# Side-chain edits in a nanobody against the ATP synthase epsilon chain

The target is the ATP synthase epsilon chain from Negativicutes, or possibly one domain of it. Its binding site consists mainly of β-strands, with adjoining loops.

Target sequence: MATIKLEIVSPDKVVYSADIDMLIVRSTDGELGILPHHAPLVTGLVPHAMRVKMEGTEKLVAVGGGFMEVQPEKISVLASVAELPEDIDADRAP

Starting nanobody: DVQLVESGGGLVQPGGSLRLSCAASESIVGINIMAWYRQGPGEQRELVAVIFSSGRKGYADSVKGRFTISRDNAKNMVYLLMSNLRPEDTAVYYCNRGTGGPWGQGTQVTVSS

Numbering is sequential along each chain. On the target, the site includes nonpolar V42, F67 and L78, polar E69 and S76, and the stretch from V9 to V14. All structures and binding outcomes are computed, and none has been measured.

Each trial edits the nanobody and is compared with the parent sequence, the best design up to that point.

## Trial 1: I33F and Y59F

I33F with Y59F is flagged as a predicted affinity loss. In CDR1, F33 keeps isoleucine's contact with target L78 and adds V9, while CDR2 position 59 still only grazes target F67. Binder T99 loses its packing against V9, and G100 its backbone hydrogen bond to target P11. The larger ring may displace CDR3.

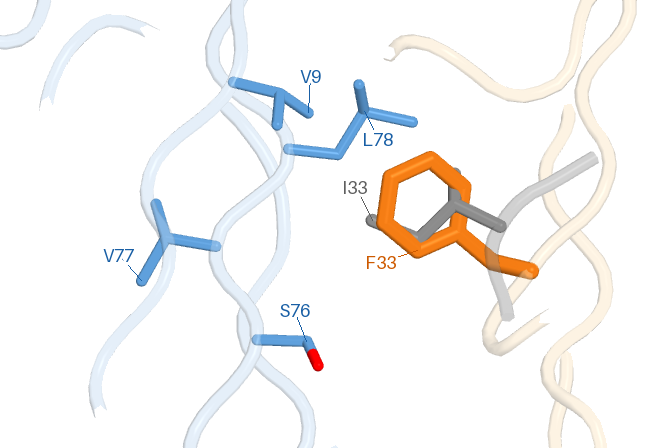
I33F near target V9, S76 and L78, with the old side chain gray, the new one orange and target residues blue. Dashes in these pictures mark polar contacts in a single prediction; some don't hold up in repeat predictions, and the text doesn't count them.

## Trial 2: Y59M and G98T

Predicted binding under Y59M and G98T is improved, and both edits are carried forward. M59 remains marginal to target F67. In CDR3, T98 rests against target L78, which glycine only brushed. Binder R56 gains packing with target E69, and G100 a backbone bond to D12, so the benefit may be partly indirect.

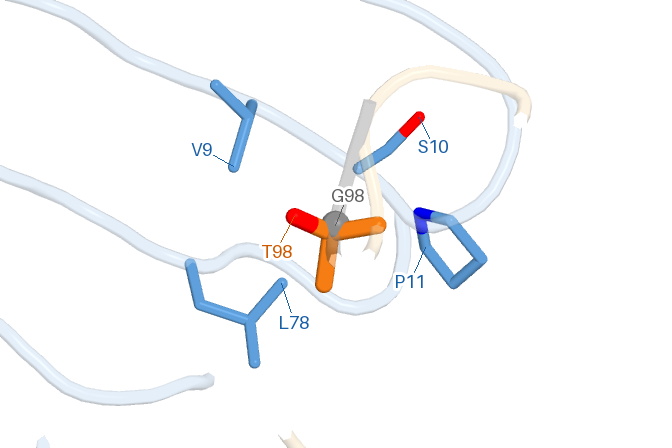
G98T near target V9, S10, P11 and L78.

## Trial 3: I33A and N96S

Together, I33A and N96S sharply worsen computed binding. Alanine appears too short to reach target L78 and makes no steady contact. CDR3 position 96 touches target P11 only lightly as either residue. Packing also disappears between binder R56 and target E69, and between binder T99 and target V9 and V14.

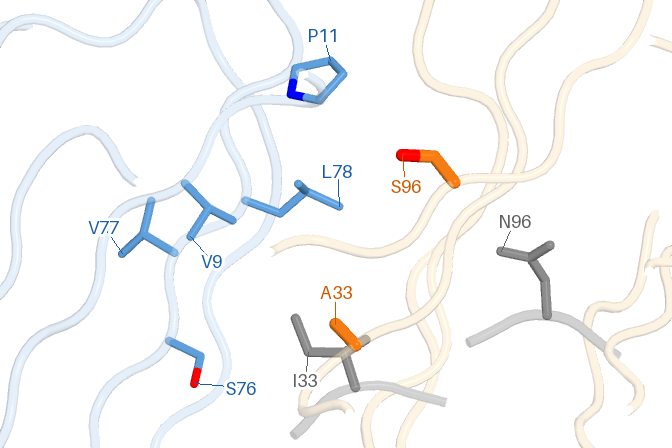
I33A and N96S near target V9, P11 and L78.

## Trial 4: F52W and T99R

The computed outcome of F52W with T99R is flat, and the parent sequence is retained. In CDR2, W52 keeps target V42 and E69 but trades S76 for F67 and M68. R99 preserves threonine's packing and backbone bond to target S10, adding a salt bridge with E7. These new contacts bring no evident net benefit.

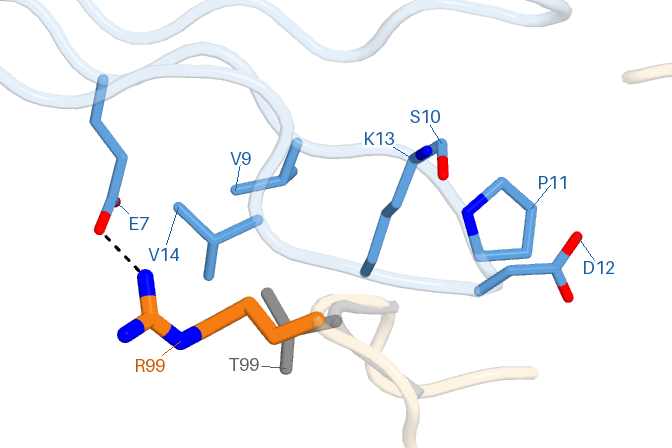
T99R near target E7, V9, S10 and V14.

## Trial 5: A35D and V50W

The A35D and V50W variant is predicted to bind far less tightly than the parent sequence. It has no reliable pose, so its contacts are unknown. Previously, binder A35 bordered target L78, and V50 lay against F67 and L78. A charge and a bulky ring may both fit this hydrophobic patch poorly.

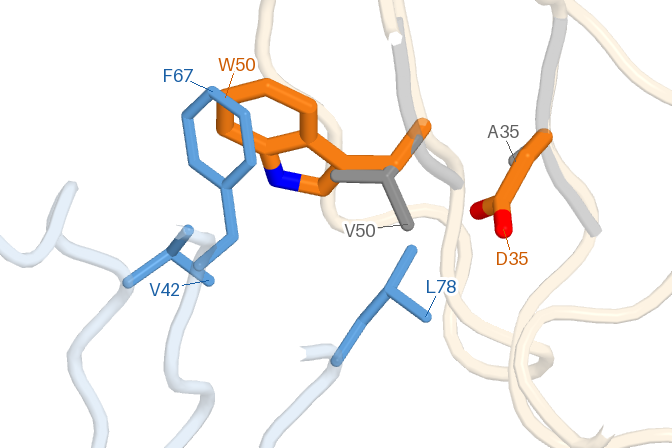
V50W and A35D laid onto the parent sequence's pose, near target V42, F67 and L78.

## Trial 6: I33F and N96S

Carrying I33F and N96S, the nanobody is expected to be a much weaker binder. F33 extends from target L78 to V9 and S76, while S96 stays marginal to P11. Binder F52, R56 and T98 lose packing with target S76, E69 and L78, respectively. Both edits appear in earlier losses, but neither is tested alone.

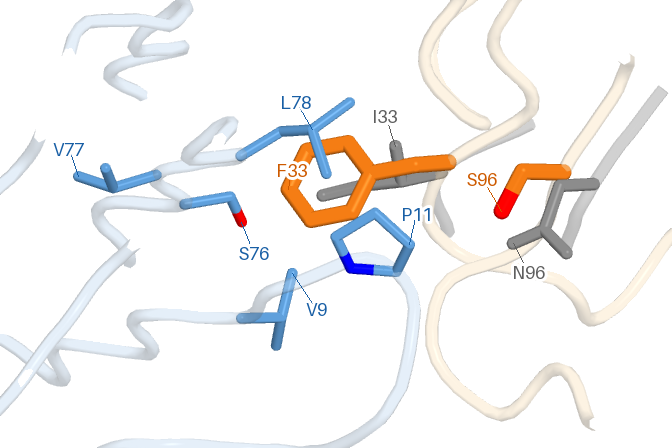
I33F and N96S near target V9, P11, S76 and L78.

## Trial 7: K57F and T99G

K57F with T99G is flagged as a predicted affinity gain, and this variant becomes the parent sequence. CDR2 position 57 only skims target V42, before and after. G99 gives up packing with target V9 and V14 but keeps the S10 backbone bond, while binder G100 loses its bond to D12. The contacts do not explain the gain.

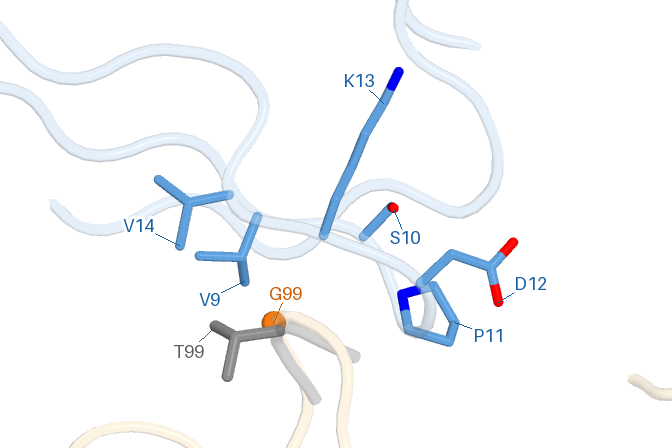
T99G near target V9, S10 and V14.

## Trial 8: R56P and G58T

Modelled binding under R56P and G58T is severely impaired. In CDR2, P56 touches target V42 and E69 but loses arginine's P40 contact and E69 salt bridge. T58 sits more closely against target V42 and F67 than glycine did, while binder F52 loses V42. Removing the charge and restricting the backbone may outweigh the added packing.

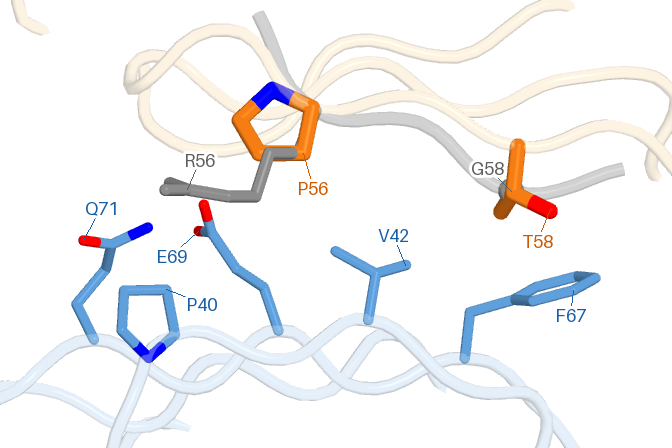
R56P and G58T near target P40, V42, F67 and E69.

## Trial 9: N96I and T98G

The combination of N96I and T98G improves predicted binding, and both edits are kept. I96 lies against target P11, as asparagine does in the parent sequence, but plausibly suits its nonpolar ring better. The restored G98 gives up target L78 and only brushes V9 and S10. Binder framework residue W103 gains a hydrogen bond to target D12.

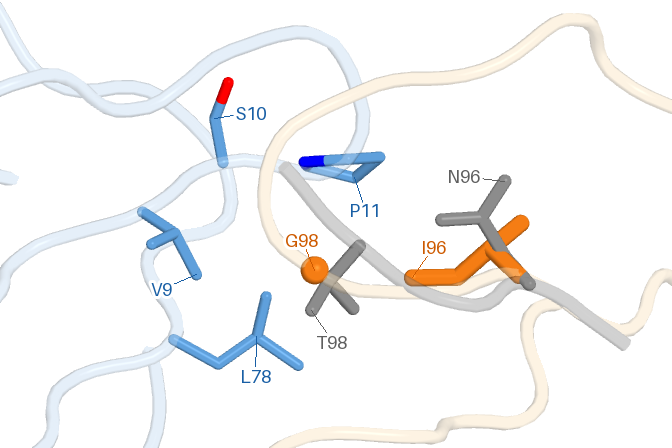
T98G and N96I near target V9, S10, P11 and L78.

## Trial 10: N32R and G98T

The computed outcome of N32R with G98T is strongly negative. In CDR1, R32 exchanges a hydrogen bond to target S76 for a salt bridge with E7, but also presses against like-charged K74. T98 now meets target V9, and binder G99 loses its S10 bond. G98T accompanies a gain in trial 2, so the arginine or the changed CDR3 context may be responsible.

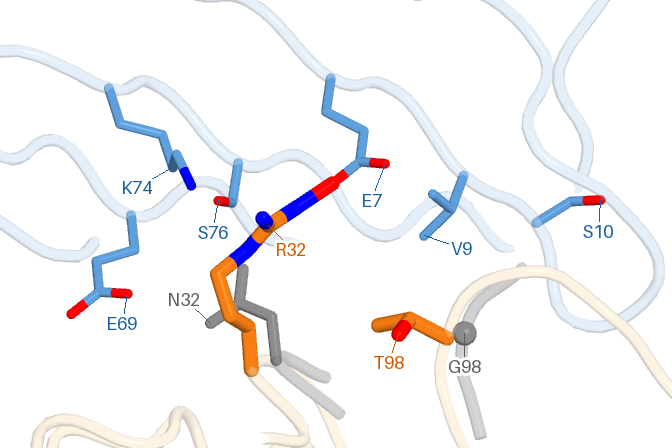
N32R and G98T near target E7, V9, K74 and S76.

## Trial 11: I33W and M59V

The I33W and M59V variant is predicted to bind far less tightly. W33 adds target V9 to its L78 contact, and position 59 stays peripheral to F67. Binder F52 loses target S76, and the G99 and G100 backbone bonds to S10 and P11 both disappear. As in trial 1, a ring at position 33 may crowd CDR3.

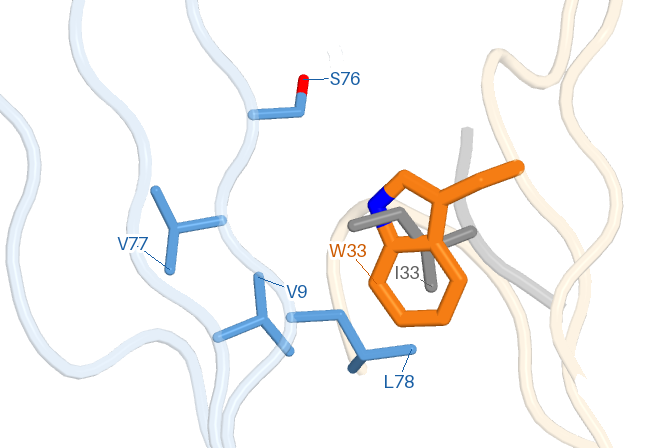
I33W near target V9, S76 and L78.

## Trial 12: I96M and G99E

With I96M and G99E, the nanobody is expected to be a weaker binder. M96 reaches target L78 as well as P11, but E99 loses the S10 backbone bond and only grazes V14. The bonds from binder G100 and W103 to target P11 and D12 also vanish. Threonine and arginine both support the S10 bond, so glycine itself is not required at position 99.

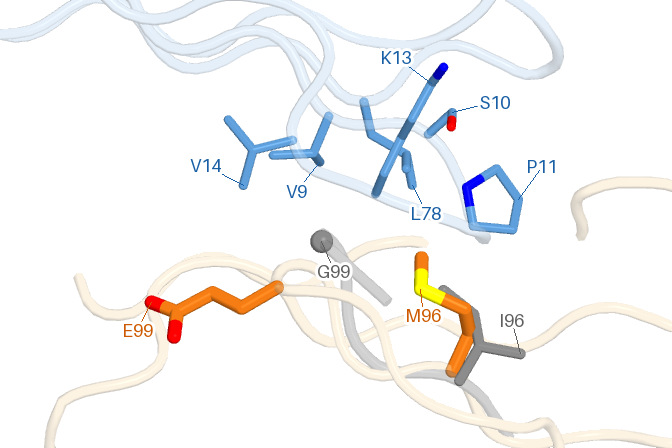
G99E and I96M near target S10, P11, V14 and L78.

## Trial 13: G98Q and G101F

G98Q with G101F is flagged as a large predicted affinity loss. Unlike glycine, Q98 hydrogen-bonds to target E7 and packs against V9. F101 loses glycine's slight P11 contact and finds no steady partner. Binder L47 gains target G66, but G99 loses its S10 bond. Replacing two glycines may disfavor the CDR3 shape that pairs with the target backbone.

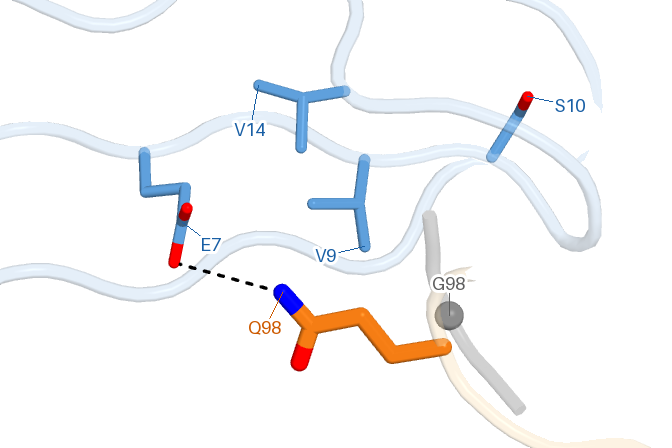
G98Q near target E7, V9 and S10.

## Trial 14: S54K and G100I

Predicted binding under S54K and G100I is impaired. In CDR2, K54 rests on target Q71 and loses serine's hydrogen bond to E69. I100 loses the P11 backbone bond and only skims that loop. Binder N32 and G99 form replacement bonds to target E69 and P11, apparently insufficient, while the F52–S76 and W103–D12 binder–target contacts are lost.

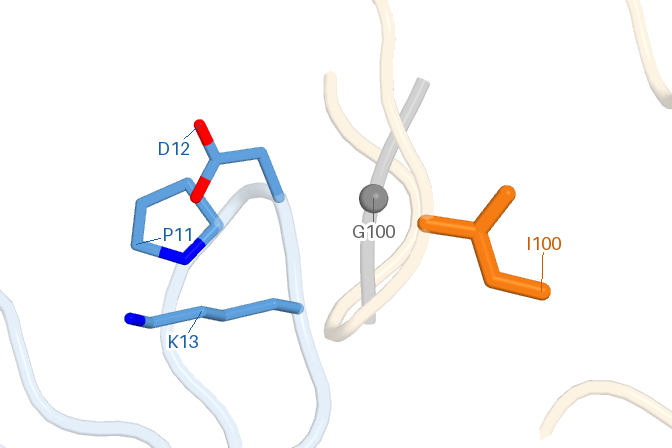
G100I near target P11, D12 and K13.

## Trial 15: R56I and G100D

R56I together with G100D worsens computed binding. I56 retains only target V42, losing P40 and the E69 salt bridge, and binder F52 loses V42 as in trial 8. D100 keeps the P11 backbone bond, and binder G101 adds one to target D12. With that pairing intact, the missing arginine is a plausible cause, although D100 also brings negative charge near D12.

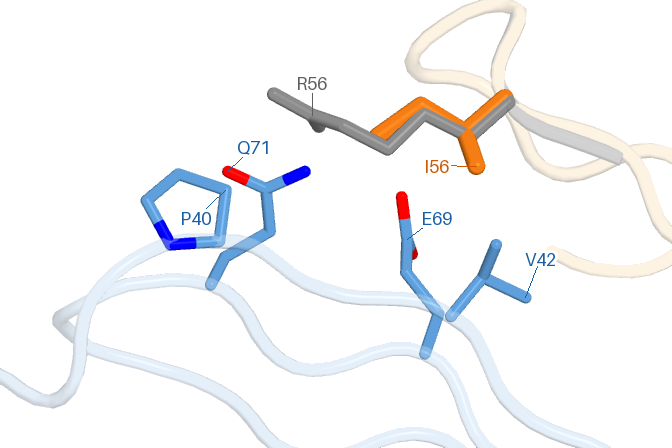
R56I near target P40, V42 and E69.

## Trial 16: I33Y and F52H

The computed outcome of I33Y with F52H is strongly negative. No dependable pose emerges to show the new contacts. In the parent sequence, I33 covers target L78, and F52 spans V42, E69 and S76. Making both side chains more polar, and one bulkier, may disrupt this packing.

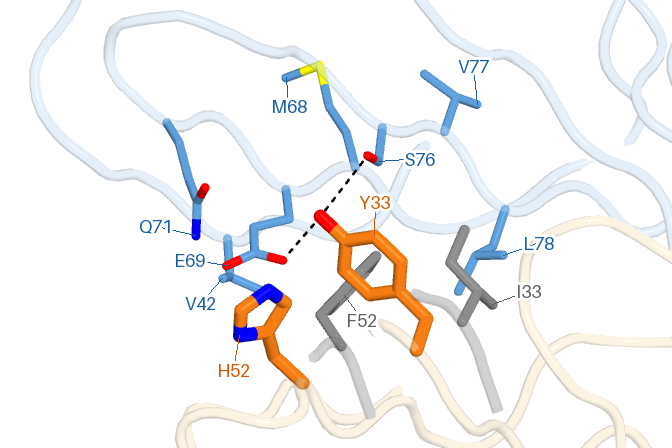
I33Y and F52H near target V42, E69, S76 and L78.

## What the predictions favor

The best design comes from trial 9 and carries K57F, Y59M, N96I and T99G. Its modelled interface is confident, and it is predicted to bind far better than the starting nanobody.

Final sequence: DVQLVESGGGLVQPGGSLRLSCAASESIVGINIMAWYRQGPGEQRELVAVIFSSGRFGMADSVKGRFTISRDNAKNMVYLLMSNLRPEDTAVYYCIRGGGGPWGQGTQVTVSS

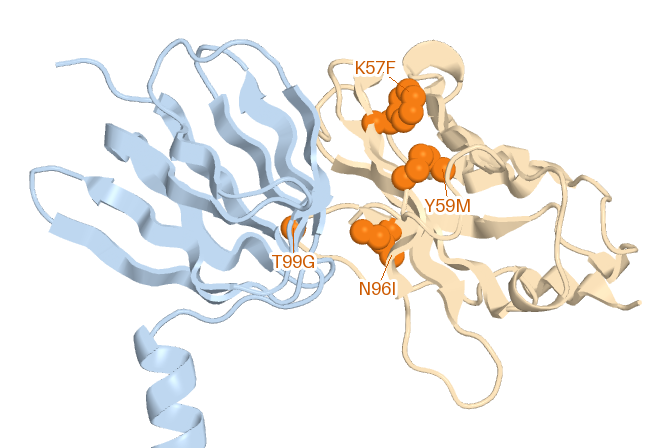
The final complex, with the target pale blue, the binder pale orange and side chains that differ from the start as orange spheres.

Because every trial pairs two edits, individual preferences remain inferences. The predictions favor medium-sized aliphatic side chains over target F67 and L78, supplied by binder I33, L47 and V50. They also favor a hydrophobic aromatic at position 52, where tryptophan appears tolerated. Around this core, binder R56 and S54 complement target E69, and N32 hydrogen-bonds to S76.

Target P11 is best served by nonpolar packing from binder Y37, I96 and W103, with W103 also bonding to D12. A glycine-rich CDR3 is favored, with positions 99 and 100 pairing with the backbone of target S10 and P11.

The changes to avoid are those that accompany predicted losses: rings or alanine at position 33, charge and bulk beside the hydrophobic patch, arginine near target K74, and removal of binder R56. Added side-chain contacts do not appear to compensate for lost CDR3 backbone bonds.